# Substitutions in a nanobody against a mycobacterial SnoaL-like protein

The target is a SnoaL-like domain protein from Mycobacterium, and the sequence shown may be a single domain of it.

Target: MQQYTPDVEYVEHAAGTMRGRDEVLAWIRKTMSTFPGSHMVAFPALWSVIDEPTGRIICELDNPMKDPGDGTVISATNITILTYAGDGLWCRQEDIYNPLRFVRAAMKWCKKAEQLGTLDEDAARWMRQYGGDK

The binder is a nanobody of 116 residues, numbered sequentially along the chain like the target.

Starting design: QVQLQESGGGLVQAGGSLRLSCAASGNTYEVFLIGWYRQAPGKEREFVAGILLDLPILADSVKGRFTISRDNAKNTVYLQMNSLKPEDTAVYYCAAQEIAFQFRYWGQGTQVTVSS

Folding the sequences together gives this model.
Amino acid sequence: MQQYTPDVEYVEHAAGTMRGRDEVLAWIRKTMSTFPGSHMVAFPALWSVIDEPTGRIICELDNPMKDPGDGTVISATNITILTYAGDGLWCRQEDIYNPLRFVRAAMKWCKKAEQLGTLDEDAARWMRQYGGDK
Amino acid sequence: QVQLQESGGGLVQAGGSLRLSCAASGNTYEVFLIGWYRQAPGKEREFVAGILLDLPILADSVKGRFTISRDNAKNTVYLQMNSLKPEDTAVYYCAAQEIAFQFRYWGQGTQVTVSS
Repeated sequence: MQQYTPDVEYVEHAAGTMRGRDEVLAWIRKTMSTFPGSHMVAFPALWSVIDEPTGRIICELDNPMKDPGDGTVISATNITILTYAGDGLWCRQEDIYNPLRFVRAAMKWCKKAEQLGTLDEDAARWMRQYGGDK
Repeated sequence: QVQLQESGGGLVQAGGSLRLSCAASGNTYEVFLIGWYRQAPGKEREFVAGILLDLPILADSVKGRFTISRDNAKNTVYLQMNSLKPEDTAVYYCAAQEIAFQFRYWGQGTQVTVSS
């Protein structure tokens, strides 16, 4: 059973708006299988609040990347706004963040992993695309 | 990964009470909504009750009869079901939802049967 309503609206500030369960699920699968999303291991809430009159939850999520090999924690944060539709379902999600902070975190991770000899092929490909623009 | 184990189901007479337990284990720090769904034979699974962060949420059909609580030390959520009716007969499933991307985990289910 899907946790989103059939007509869910997912607002992602870099990718735009996805509508409906199929588009949202496809985007989530792609994001989680592609560097840097594939190397983010958890999404803990740093704080959260419930806005009961509007049926919304507002939270700041950390996006820590996996250990590159020396125990260093590299992360970036985003704000997520969720709108509740009742019955355990959500009808809107908005992710708000500074994309440059995520790029910088991913590049820092790649450079650390390269230094440690743990840089994998997918991350290396990503780094070549962005690192060539120094 | 979150693992959920339900217990406390069984057979009860109409008007009686049962208490269901859901023990959560694994990486539970990302869970923001944990609670209960139920599925009667031939029907769709429906939301019963949950704890959203610290806020109890109950479906209209069970308000006044069911309550939900949590023991944080045991990482366990309880559904207290009072004034049970035959229409409450169902398999009750514990479910947990993570805040990012709304991933949901399910328990195996526990049968509740209310006889008239």

The target's site centers on a largely hydrophobic set of strand residues: I50, I57, C59, L61, L82, Y84 and W90. Around them lie helical I28, M32 and E52, and loops bearing Q3, Y4, F43, P44 and G88. All three of the nanobody's binding loops, CDR1, CDR2 and CDR3, reach this surface.

Every structure and binding outcome here comes from computation rather than measurement. Each mutant is made from and compared with the running best, initially the starting design. Substitutions are always in the binder.

## L33V and A100T

The pair is predicted to leave the binder binding far less tightly. Beforehand, L33 in CDR1 only grazes target G88, and A100 in CDR3 rests on target F43. The mutant has no reliable pose. Threonine's polar branch may fit poorly against the ring, but the two substitutions cannot be judged separately.

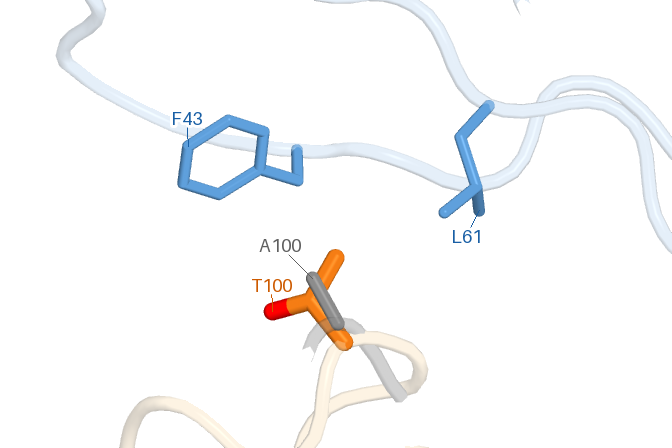
A100T beside target F43 and L61, with the old side chain gray, the new one orange and target residues blue. Here and below, any dashes link polar atoms that lie close in one sampled model; the text follows the consensus of the predictions, so the two can differ.

## F32Y, L53D and I99A

Carrying these substitutions, the binder is greatly impaired in predicted binding and cannot be placed with confidence. All three original residues make hydrophobic contacts: F32 with target I57, L82 and W90, L53 with target I50, and I99 with target C59 and L61. Adding a hydroxyl, introducing a charge and shortening a side chain could each disturb that packing.

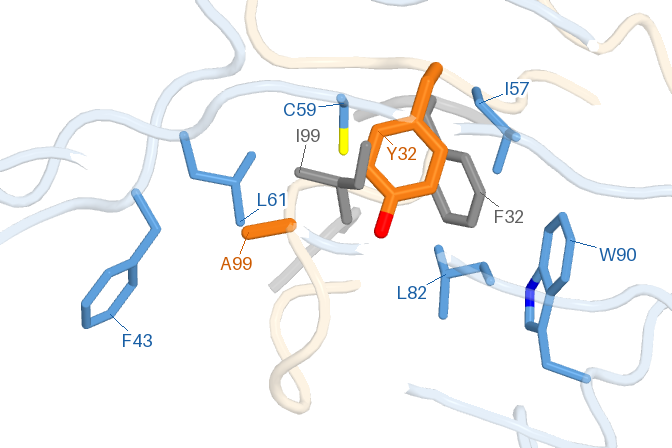
F32Y and I99A with target F43, I57, C59, L61, L82 and W90.

## L52M, F101M and Q102L

Predicted affinity is about flat for this mutant. In CDR2, M52 keeps the leucine's contacts with target I57 and W90 and adds Y84. In CDR3, M101 retains target M32 and F43 but loses Y10, I28 and the backbone hydrogen bonds to Q3 and Y4. L102 stays against target Q3 and Y4 but leaves L82 and W90. Contacts with target P44 and M1 also disappear, so the contacts alone do not explain the even result.

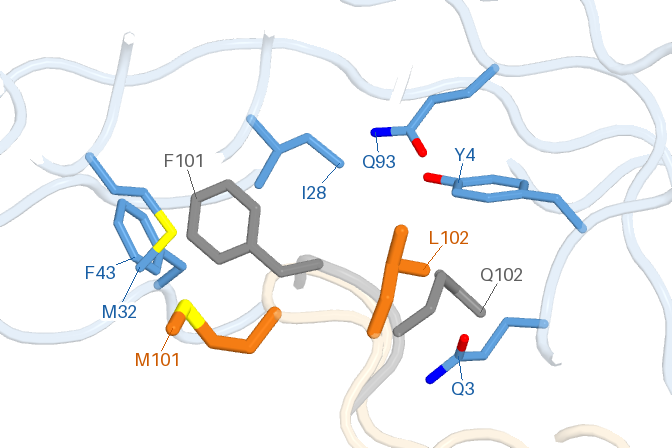
F101M and Q102L with target Q3, Y4, I28, M32 and F43, the old binder laid onto the new pose.

## E30F and Q97S

Together, these probably leave the binder binding much less tightly, as no dependable pose is predicted. E30 in CDR1 lies against target A42 and F43 and hydrogen-bonds to the F43 backbone, which a phenylalanine side chain cannot do. Q97 in CDR3 only brushes target Q3, G88 and W90. The lost hydrogen bond is one possible cause, though serine may also contribute.

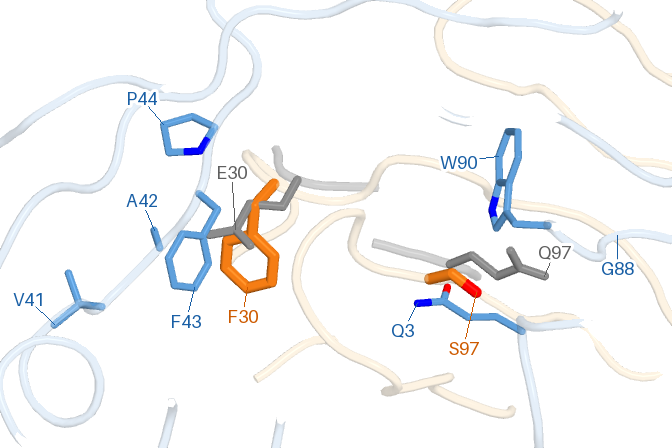
E30F and Q97S with target Q3, A42, F43, P44, G88 and W90.

## F32W

With F32W, predicted binding is impaired relative to the running best. Tryptophan keeps target I57 and L82 but loses W90, suggesting that the larger ring fits this spot poorly. Binder R104 gains a hydrogen bond to the target Q2 backbone, while framework residues Y37 and R45 lose target M1.

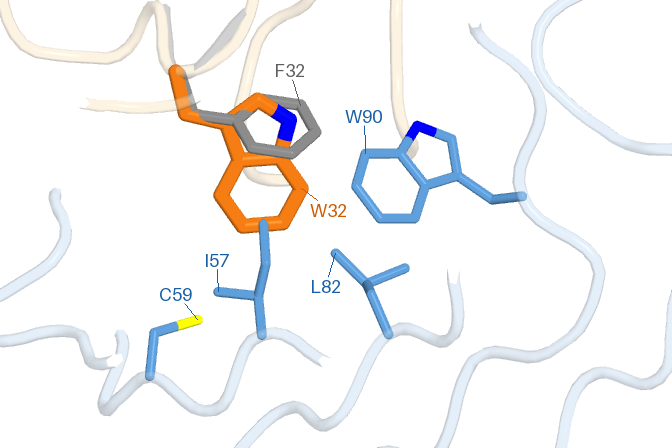
F32W with target I57, C59, L82 and W90.

## F101N and F103Y

Computed affinity holds roughly level. Both CDR3 phenylalanines originally touch target I28 and M32, and F101 also reaches Y10 and F43. N101 keeps only a backbone hydrogen bond to target Q3, and Y103 merely skims M1. Binder Q97 gains a hydrogen bond to the target G88 backbone. Losing so much packing at little cost suggests that the helical patch is not essential.

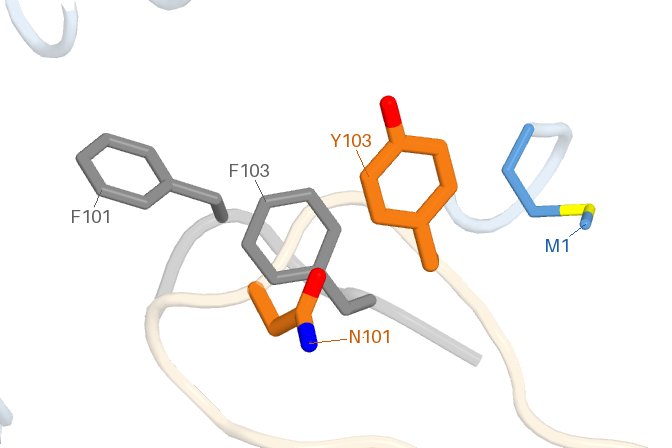
F101N and F103Y near target M1, the old binder laid onto the new pose.

## F32I and L55P

This pair is expected to leave the binder binding far less tightly, with no trustworthy pose. It replaces the ring that touches target I57, L82 and W90, and the CDR2 leucine that touches target I50 and E52. Proline restricts the backbone and could distort CDR2, but this mutant cannot assign the blame.

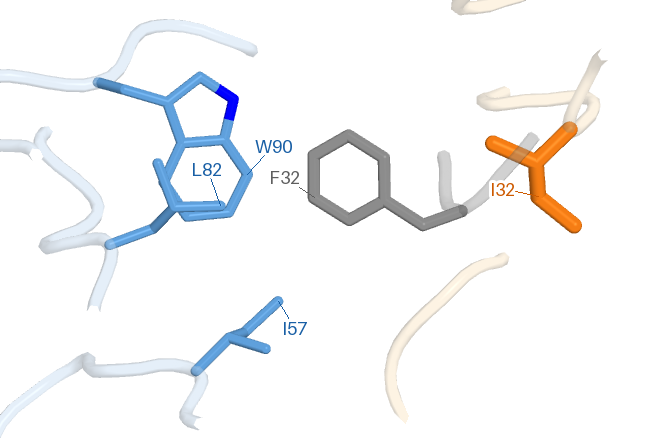
F32I with target I57, L82 and W90, the mutant laid onto the earlier design's pose.

## Y29S

Carrying Y29S, the binder is improved in predicted binding and becomes the running best. Y29 in CDR1 rests on target P44, whereas serine makes no lasting contact. Binder Y37 also loses target M1, and R104 loses its hydrogen bond to the target G88 backbone. These losses do not explain the gain, although a smaller residue may let the loop settle more comfortably.

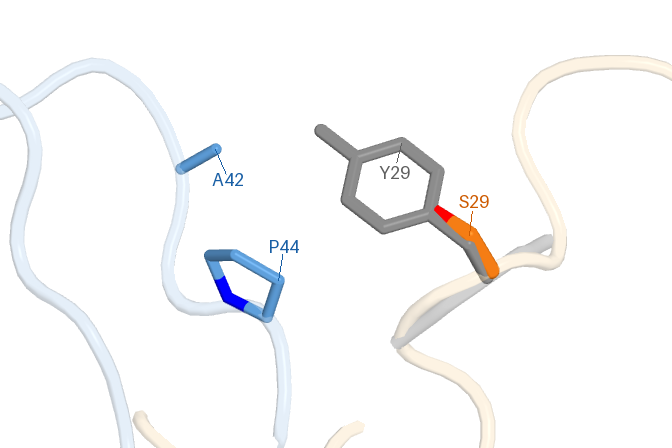
Y29S beside target A42 and P44.

## I99V

Predicted affinity is down, so the running best stays. Isoleucine at this CDR3 position packs against target C59, L61 and L82. Valine, one carbon smaller, keeps C59 and L61 but exchanges L82 for T80. In this background, the lost reach toward L82 may matter.

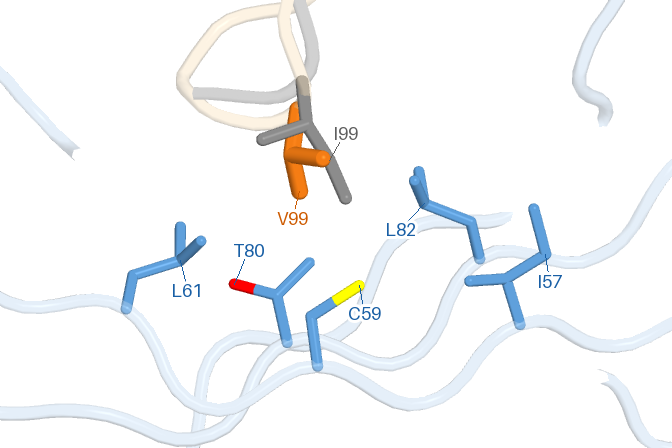
I99V with target I57, C59, L61, T80 and L82.

## I57V

I57V is predicted to leave the binder binding about as tightly, and it is not kept. Either side chain at this CDR2 position lies on target Y84, so the extra carbon seems dispensable. Nearby, binder L52 gains target Y84 and binder L53 gains target I57, while binder F32 loses target L82.

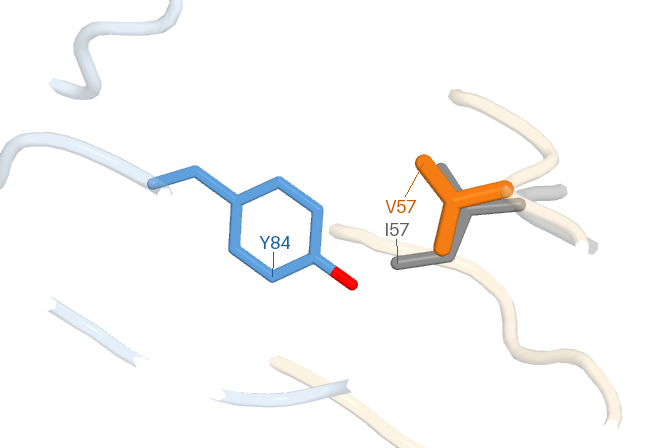
Binder I57V against target Y84.

## I57P and F103L

With both substitutions, the binder is severely impaired in predicted binding and has no convincing pose. Binder I57 had covered target Y84, and F103 target M32. Since position 103 has already changed in a mutant that held level, a backbone disturbance from proline is the likelier cause, though it is not isolated.

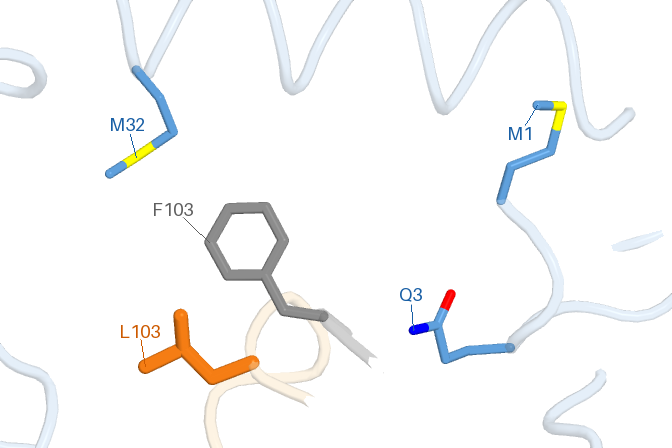
F103L with target M1, Q3 and M32.

## F32L, L52H and F103D

Computed affinity falls steeply, and the pose is uncertain. F32 and L52 both originally pack against target I57 and W90, while F103 touches target M32. Histidine and aspartate bring polar groups to nonpolar surfaces, where shedding water is costly without a bonding partner. That may explain the loss, but the leucine's share is unknown.

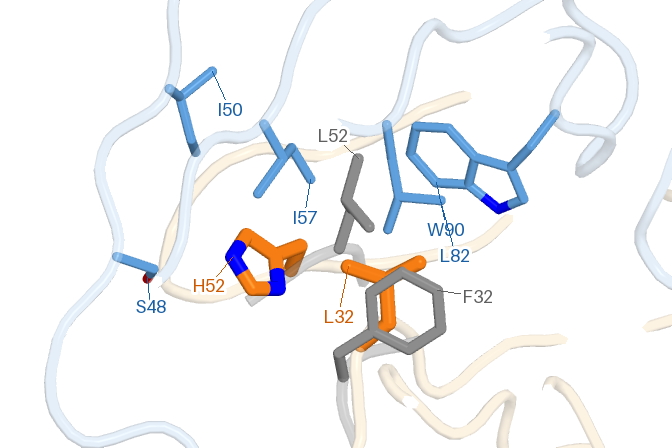
L52H and F32L with target S48, I50, I57, L82 and W90.

## Q97L

This single substitution is predicted to leave the binder binding far less tightly, without a credible pose. In the running best, Q97 lies against target Q3 and hydrogen-bonds to target W90. Leucine is similar in size but cannot make that bond, so the amide appears important even amid hydrophobic neighbors.

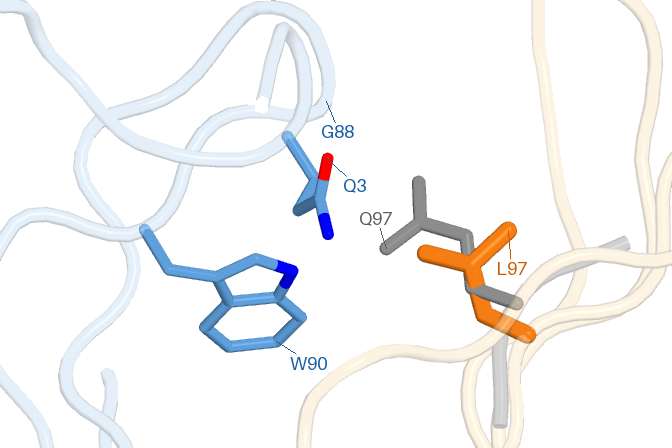
Q97L with target Q3, G88 and W90.

## E30Q and L33H

Carrying this pair, the binder is much poorer in predicted binding, and no pose is secure. E30 had hydrogen-bonded to the target F43 backbone, and L33 had only just reached target W90. Glutamine can still form hydrogen bonds, so the contacts offer no clear explanation. Histidine could instead be unsettling the nanobody's own packing.

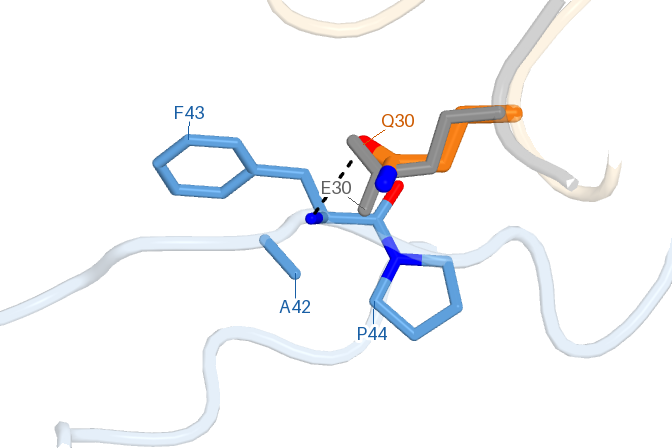
E30Q with target A42, F43 and P44.

## E30N, F32I and I57V

Predicted affinity is up, making this mutant the running best. N30 hydrogen-bonds to the backbones of target F43 and A45 and rests on P44; its short amide seems well matched to this loop. I32 keeps only target W90, and V57 stays on target Y84. Binder L52 gains target Y84, and binder L53 gains target V49 and I57.

No single substitution earns the credit. Still, F32I is evidently acceptable here, which casts more suspicion on L55P in their earlier pairing.

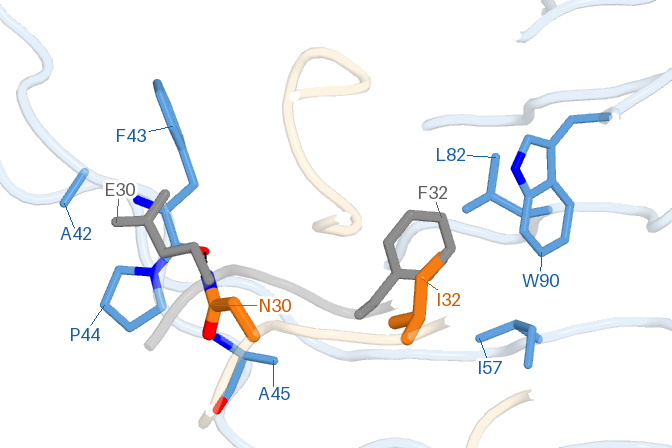
E30N and F32I with target F43, P44, A45, I57, L82 and W90.

## L53Y, I99L and R104Y

The trio is expected to leave the binder binding less tightly. Y53 gains a hydrogen bond to target S48 but gives up V49 and I50. L99 keeps target C59 and L61 but loses T80 and L82. In CDR3, Y104 adds target M1 to the arginine's contact with Q3, and binder Q97 gains hydrogen bonds to target G88 and W90. The new bonds apparently fail to repay the lost packing.

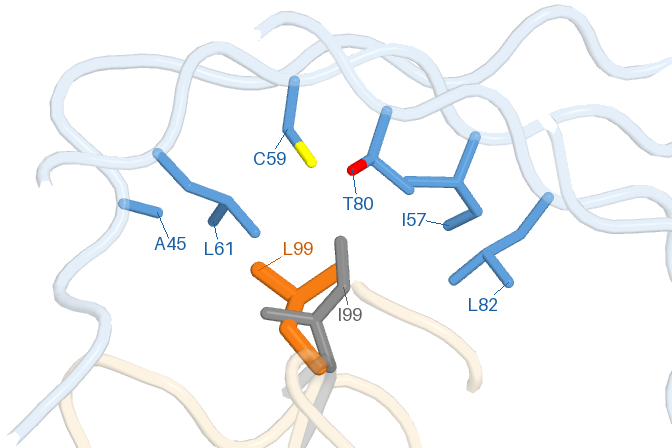
I99L with target I57, C59, L61, T80 and L82.

## I99V and Q102L

With this pair, predicted binding improves, and the mutant becomes the running best. V99 keeps target C59 and L61 while releasing T80 and L82. Q102 had no stable contact by this point, whereas L102 packs against target Q3, Y4, L82 and W90. Binder Q97 regains its hydrogen bond to target W90, and R104 leaves target Q3.

I99V alone was predicted to weaken binding, and Q102L appeared in a mutant that held level. Here leucine may cover the L82 surface that valine vacates, although the background has changed too.

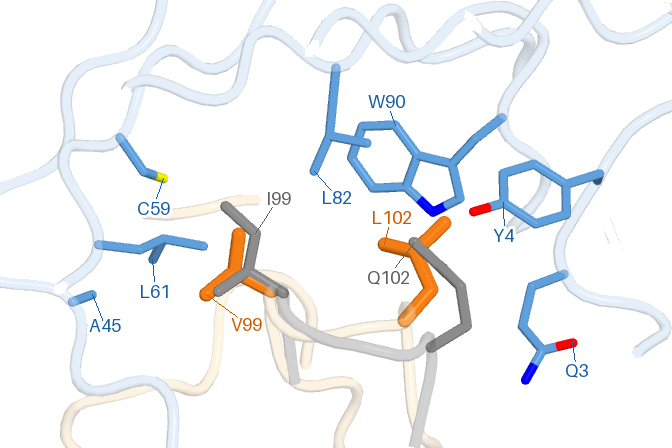
I99V and Q102L with target Q3, Y4, C59, L61, L82 and W90.

## The final design

The overall best carries Y29S, E30N, F32I, I57V, I99V and Q102L. It is predicted to bind far better than the start, with a confidently modelled interface.

Final design: QVQLQESGGGLVQAGGSLRLSCAASGNTSNVILIGWYRQAPGKEREFVAGILLDLPVLADSVKGRFTISRDNAKNTVYLQMNSLKPEDTAVYYCAAQEVAFLFRYWGQGTQVTVSS

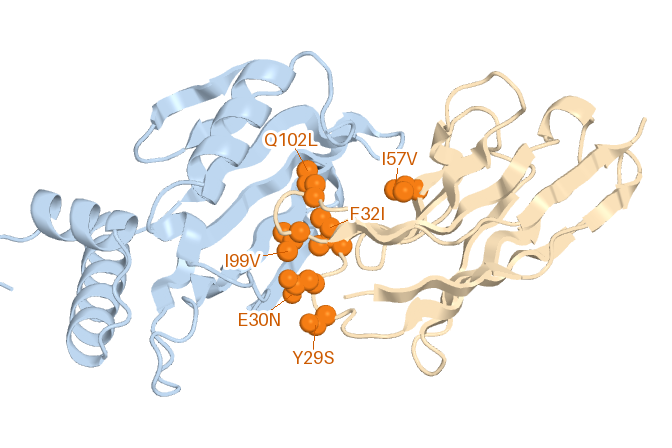
The final complex, with the target pale blue, the binder pale orange and side chains that differ from the start as orange spheres.

## What this target wants from a binder

The predictions favor medium-sized aliphatic side chains across the target's strands. Binder L52, L53, L55 and V57 cover the surface around target I50, I57 and Y84. Binder I32 meets target W90, and V99 and L102 share target C59, L61 and L82. Positions 99 and 102 are best considered together.

They also favor well-placed amides: binder N30 against the backbone of target F43 and A45, and binder Q97 against target W90. A small serine is preferred to tyrosine at binder position 29, while the rings at 101 and 103 appear more negotiable.

The clearest things to avoid are leucine at binder position 97 and tryptophan at 32. With less certainty, because they came in combinations, the predictions also disfavor proline in CDR2, changes to binder L33, and charged or polar replacements for binder L52 and L53.